Designing a minibinder against a bacterial GGDEF domain-containing protein

The starting design was a 65-residue minibinder directed at a bacterial GGDEF domain-containing protein. Every structure and binding effect described here came from computation, and none was measured.

Target sequence: MDAETGLGNYRQLNEILRREIARSLRYGNGNALAVFDVRVAGFRPTGERPDPPSPAQFVADVLLREAREADVVCRLDLTHFVVLLLEAGLDGSEQFIHRVRTAISHAPYSRNTNGSGIYARTWAGCVGWRPGLATPAVYLDAAMEALERTRAGYFTRESLFEEPVPSPNA

Starting binder sequence: MKILIGVEEKKVEVDVEHKGEPYYFLLSKSEDMSASGVYKQVKGYLPDFTDLALNAIVKQVRENL

Predicted starting complex, target first:
Amino acid sequence: MDAETGLGNYRQLNEILRREIARSLRYGNGNALAVFDVRVAGFRPTGERPDPPSPAQFVADVLLREAREADVVCRLDLTHFVVLLLEAGLDGSEQFIHRVRTAISHAPYSRNTNGSGIYARTWAGCVGWRPGLATPAVYLDAAMEALERTRAGYFTRESLFEEPVPSPNA
Amino acid sequence: MKILIGVEEKKVEVDVEHKGEPYYFLLSKSEDMSASGVYKQVKGYLPDFTDLALNAIVKQVRENL
Repeated sequence: MDAETGLGNYRQLNEILRREIARSLRYGNGNALAVFDVRVAGFRPTGERPDPPSPAQFVADVLLREAREADVVCRLDLTHFVVLLLEAGLDGSEQFIHRVRTAISHAPYSRNTNGSGIYARTWAGCVGWRPGLATPAVYLDAAMEALERTRAGYFTRESLFEEPVPSPNA
Repeated sequence: MKILIGVEEKKVEVDVEHKGEPYYFLLSKSEDMSASGVYKQVKGYLPDFTDLALNAIVKQVRENL
């Protein structure tokens, strides 16, 4: 369990995915895996308690409200949440993602001392299960790749930078 | 370090992954967007980054304006 939100963690997601993949292979049941990336401007991932506060409980509440009882909601790390959408087709998955992203963007999850709202920013990726996604790791990787494509389509520039090794003579 | 830049009408979104850690912040286009102005905003969000890393981010921001 994720201590901050009470959502399932990566281990619990893997156990559930293993069972659902086996069920899909045997019975042909449909499902989809949605991954959300959640960010807050100025939120620092390490060190002392960041300012602003974490959006994690707000996002968890939105996901649990919008998902059906049979769906599975997990938090993987600081910025990633995952939802296993049982018996979801393309349209149902897109509608779910739209409702979640709208709810997260529409209302502040917290407020500054001056009363101004603090908002979370989200991106999502989703894949429908297919037989080639035969393990939890492969299925999750496919969903994460879909998320990366969504983010790449949004951002105008991607750049890599490595700091040079300092010279001994400097 | 991986730098992603998103440009909107009134702000610039900056998403940085550095040493495995995610950072995300917004720059206001209503403020000084010269190199020194952008540096000041970025430094405010990333006070522990080296000048080389900060200037790399500033360069990417300004090249996408």

The binder's first strand ran alongside a target strand, with M1, I3 and I5 making backbone hydrogen bonds to the target's T156–F161 stretch. On its second strand, D15 formed salt bridges with target R39 and R151. From its third, Y24 nestled among target R39, V40, A41, R121 and W123. The binder's second helix lay against target R157, S159 and F161. Each variant was built on the best design so far, called the current lead, and compared with it.

1. The E13S and A53S mutations were tried together; binding to the target rose, per the model. Binder E13 had formed a salt bridge with target R121 and a hydrogen bond with Y154. The smaller serine hydrogen-bonded to both, while binder E8 took up a salt bridge with R121. On the second helix, S53 gave target E163 a hydrogen bond that alanine's side chain could not offer. Either change may have helped, and both were carried forward.

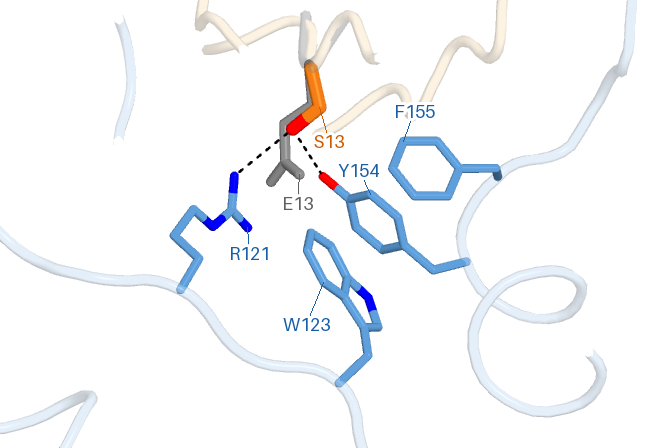
E13S is shown with target R121, W123, Y154 and F155, with the old side chain gray, the new one orange and target residues blue. Throughout, dashed lines are the polar contacts of just the one model drawn; the text goes by what most predictions agree on, which may be fewer bonds.

2. Bearing F25L and Q60M, the binder was predicted to bind more strongly. Binder position 25 only grazed the target with either side chain. Q60 had hydrogen-bonded to target S159, whereas M60 lay across R157, E158 and S159, plausibly because flexible, nonpolar methionine suits the carbon-rich parts of those residues. Binder Y24 lost its hydrogen bonds to target G42 and R121, but the variant still became the current lead.

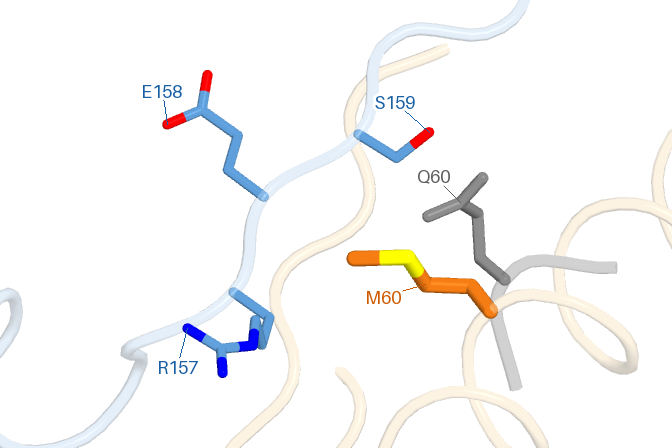
Binder Q60M is shown beside target R157, E158 and S159.

3. I'd call K11I with S53T a heavy predicted loss for binding. Binder K11 had only brushed target R121, and S53 had hydrogen-bonded to E163. Threonine keeps a hydroxyl, but its branching can be awkward in a helix. The variant had no reliable placement on the target, so the cause remained uncertain, and it was discarded.

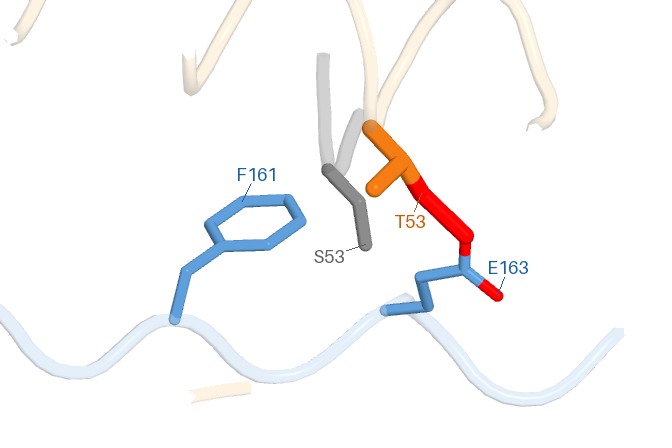
Binder S53T is shown near target F161 and E163.

4. The thing to know about K2N with L4P is that it greatly weakened the modelled interaction. Binder K2 had rested against target E158 and L160, and L4 against F155 and E158. Asparagine has less reach than lysine, and proline lacks a backbone NH and tends to distort strands. Strand pairing may have suffered, as no dependable binding arrangement emerged. The current lead stayed.

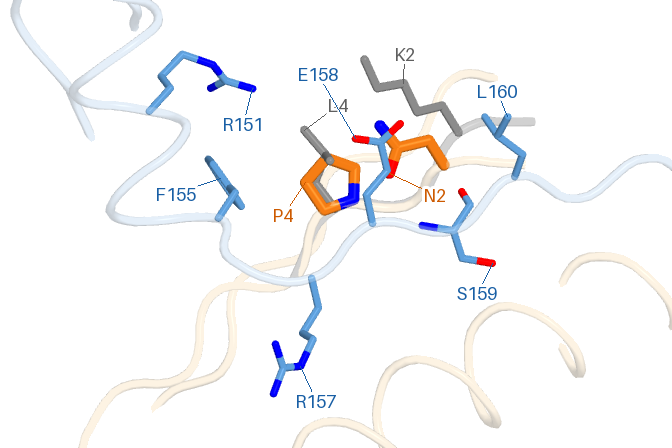
Binder K2N and L4P are overlaid on the earlier pose, near target F155, E158 and L160.

5. K2Q and I3Q were tried next; predicted binding fell sharply. The first mutation removed the binder's positive charge beside target E158. Binder I3 had bonded to target S159 through its backbone, which glutamine could also do in principle, but losing a nonpolar, strand-favoring side chain may have unsettled the strand. The complex could not be modelled with confidence, and neither mutation was kept.

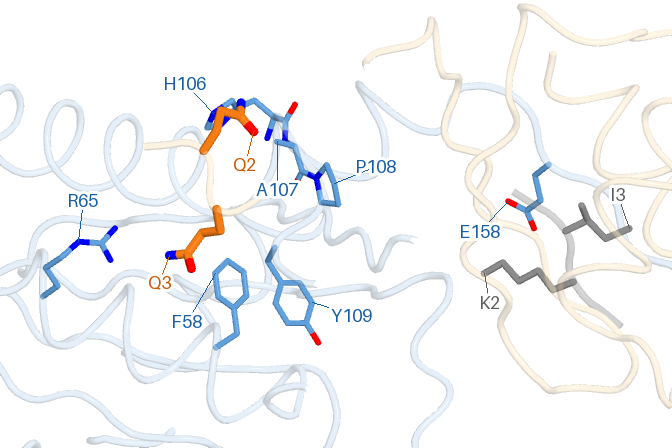
Binder K2Q and I3Q are laid onto the earlier pose, with target residues including F58, R65, Y109 and E158.

6. With E8F and P22N, the binder was expected to bind far less strongly. Binder E8 had held a salt bridge with target R121 and a hydrogen bond with Y154, neither of which phenylalanine can supply. P22 had made only glancing contact with target R39 and L78. The loss of the glutamate seemed the likelier cause, but with no trustworthy pose this was only an inference. The variant was dropped.

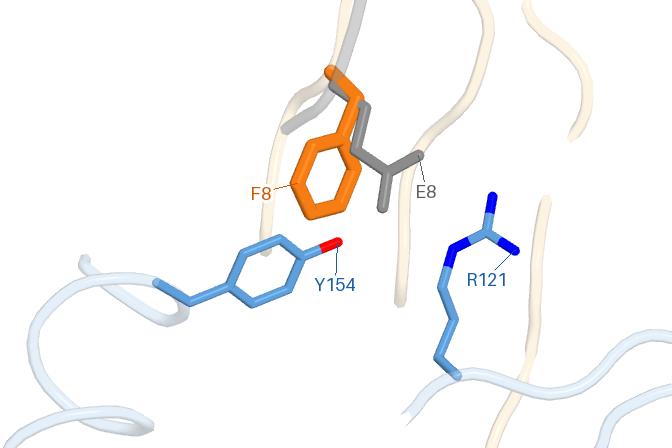
Binder E8F is superimposed on the earlier pose beside target R121 and Y154.

7. I'd count L25Y with L26F as a large setback for predicted binding. Binder L25 had skimmed target A41, while Y25 made no lasting contact. L26 had rested on target Y119 and R121, but F26 sat against A41 instead. Binder S13 also lost touch with target F155. Adjacent aromatic rings may have been too bulky for this part of the third strand, and both leucines were retained.

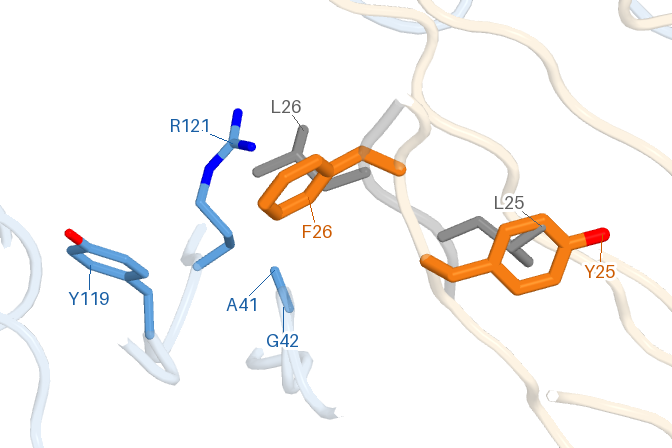
Binder L26F and L25Y are shown with target A41, G42, Y119 and R121.

8. The point about K10R with G44E is that it strengthened the computed interaction. Binder position 10 had no persistent target contact before or after, and E44 lost the backbone hydrogen bond that G44 had made to target R44. Elsewhere, binder Y24 regained its backbone bond with target G42, and P22 settled against T79. The mutated residues' own contacts did not explain the gain, though replacing glycine may have steadied the first helix. This became the current lead.

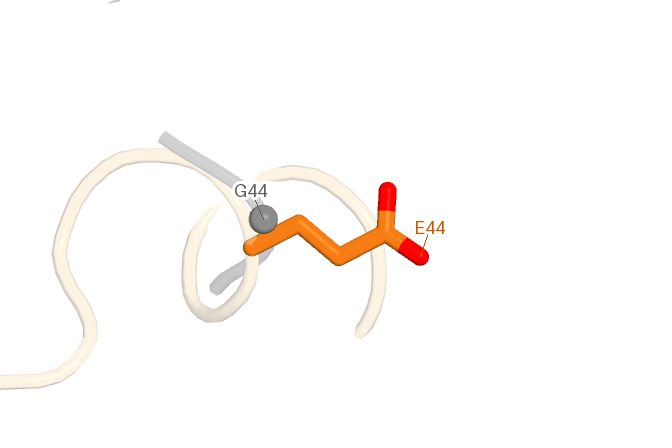
Binder G44E is shown with no target residue close enough to be drawn.

9. K2V and I5A were tried together; binding dropped steeply, per the model. Valine shortened the binder side chain that had reached target E158 and L160. Binder I5 had made backbone hydrogen bonds with target T156 and R157, and alanine, a poorer strand former, may have supported that geometry less well. The variant lacked a credible pose and was set aside.

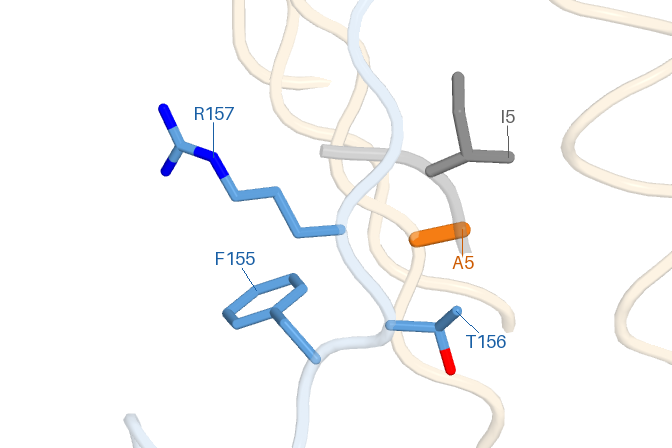
Binder I5A is shown beside target F155, T156 and R157.

10. Carrying K2Q and E8V, the binder was predicted to bind much more weakly. Both mutations removed a charge from the binder: K2 had lain against target E158, and E8 had paired with R121. Valine also could not hydrogen-bond to target Y154. No convincing complex was obtained, so the two effects could not be separated, and the current lead stood.

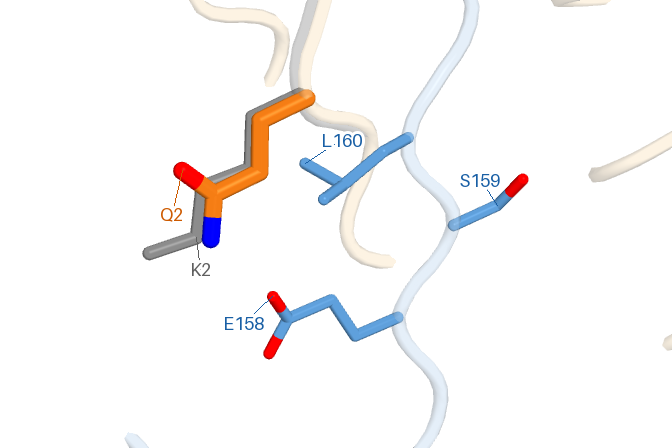
Binder K2Q is placed on the earlier pose next to target E158, S159 and L160.

11. I'd call Y23L with N64S a winner for predicted binding. Binder Y23 had scarcely met target R39 and R44, whereas L23 packed against R44, and binder E21 gained a salt bridge with that arginine. Leucine may have fitted its nonpolar stem better. S64 gave up the hydrogen bond N64 had made to target R157, although binder I5 now leaned on that residue. Both mutations entered the current lead.

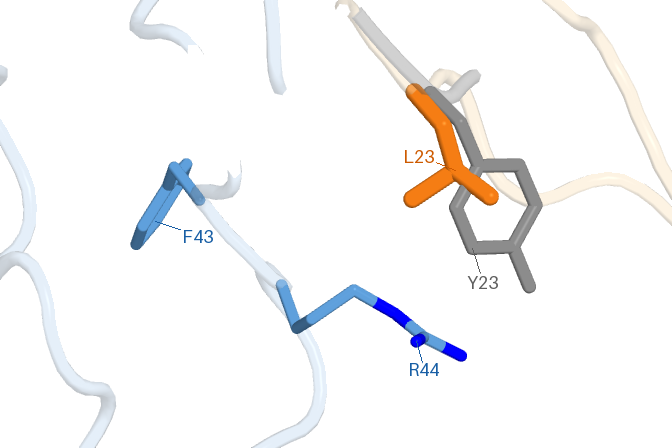
Binder Y23L is shown with target F43 and R44.

12. The thing to know about L4V with A56S is that it severely weakened the predicted interaction. Binder L4 had packed against target F155 and E158, and A56 against F161. Valine has a shorter reach, and serine puts a polar group beside an aromatic ring, so either could have spoiled a nonpolar contact. The binder's position became uncertain, and the pair was rejected.

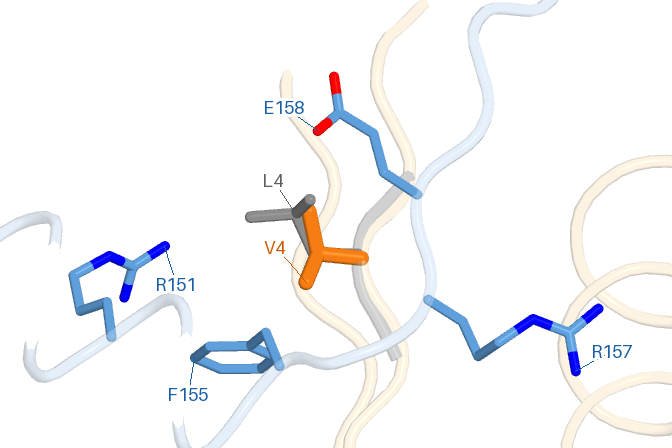
Binder L4V is overlaid on the earlier pose near target R151, F155, R157 and E158.

13. S13E and L46M were then tried; modelled binding declined. Restoring the binder's E13 brought back a salt bridge with target R121, but both it and binder E8 lost contact with Y154. M46 made no steady contact, where L46 had grazed target R44. Together with the first variant, this suggested that serine at 13 leaves E8 better placed, though neither comparison isolated it. The current lead kept S13 and L46.

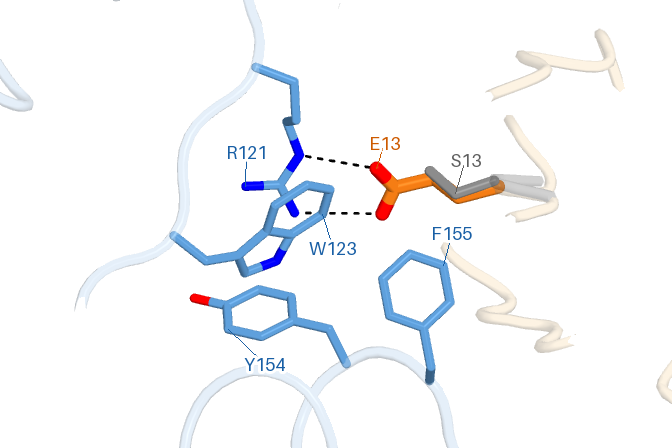
Binder S13E is shown with target R121, W123, Y154 and F155.

14. Bearing L4M and I5L, the binder was computed to bind far less strongly. Binder L4 had lain on target F155 and E158, while I5 had bonded to the backbone of T156 and R157 and packed against R157. Both replacements preserved nonpolar character and approximate size, so exact shape may matter on this strand. No reliable pose was available to confirm that, and neither was adopted.

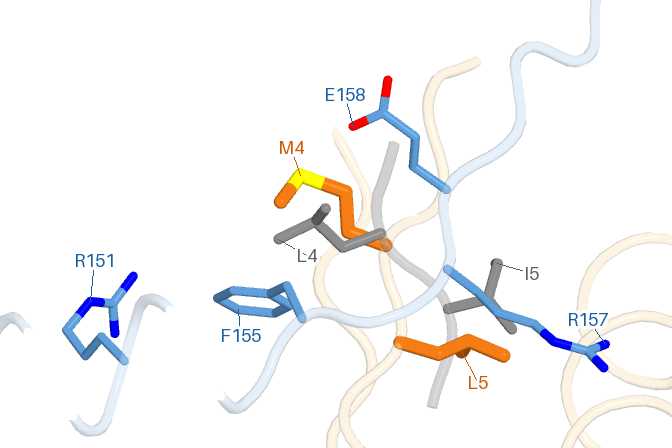
Binder I5L and L4M are shown near target R151, F155, R157 and E158.

15. I'd rate M1Q with E21V a major loss for predicted binding. Binder M1 had packed on target F161 and bonded to its backbone, and polar glutamine probably suited that ring less well. Binder E21 had formed a salt bridge with target R44 and a hydrogen bond with T46, both beyond valine's chemistry. The variant could not be placed securely and was not kept.

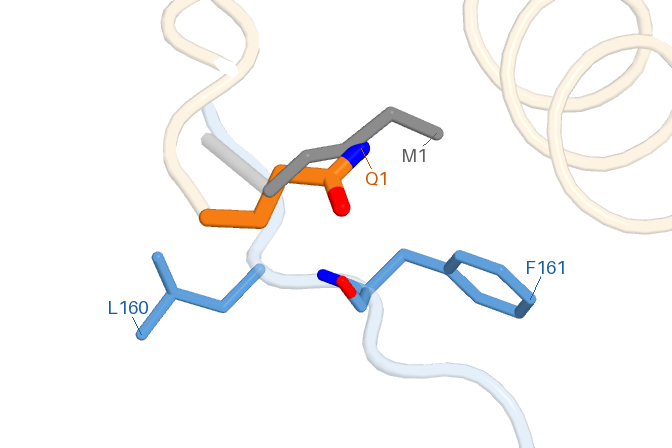
Binder M1Q is laid onto the earlier pose beside target L160 and F161.

16. What mattered about L4F with E8K was that it greatly weakened the modelled interaction. Phenylalanine added bulk where binder L4 had fitted against target F155 and E158. Lysine reversed the charge of binder E8, the partner of target R121, and might therefore have been repelled. The resulting pose was too uncertain to interpret, and the current lead remained.

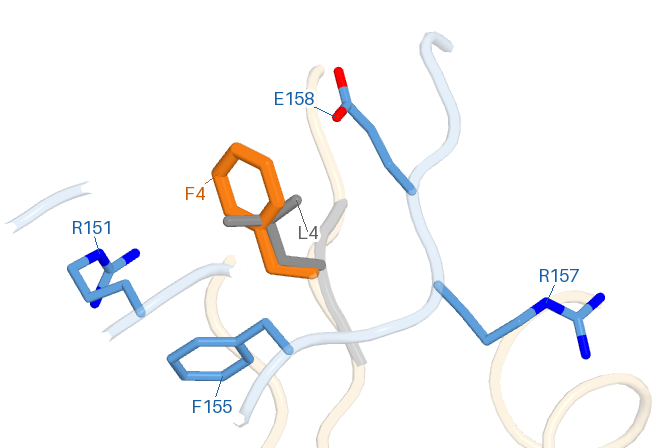
Binder L4F is superimposed on the earlier pose near target R151, F155, R157 and E158.

The best design overall was variant 11, which carried K10R, E13S, Y23L, F25L, G44E, A53S, Q60M and N64S. It was predicted to bind far better than the start, with a confidently modelled interface.

Final binder sequence: MKILIGVEERKVSVDVEHKGEPLYLLLSKSEDMSASGVYKQVKEYLPDFTDLSLNAIVKMVRESL

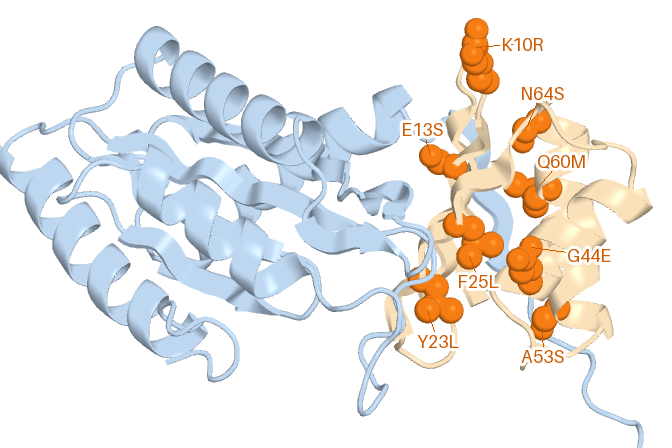
The final complex is shown with the target pale blue, the binder pale orange and side chains that differ from the start as orange spheres.

The predictions favored a binder whose first strand paired with target T156–F161, with nonpolar M1, I3, L4 and I5 and a long, positive K2 beside target E158. They favored acidic binder residues facing the target's arginines: E8 at R121, D15 at R39 and R151, and E21 and D48 at R44. Small hydroxyl side chains suited binder position 13, by target R121 and Y154, and position 53, by E163. Further packing came from the binder's aromatic Y24 near target W123, L23 on R44, small A56 on F161 and M60 across R157–S159.

Because mutations came in pairs, these preferences were inferences, and those for D15, Y24 and D48 rested on contacts alone. The predictions argued against altering the binder's first five residues, removing the negative charge at 8 or 21, restoring glutamate at 13, or placing aromatic rings at both 25 and 26.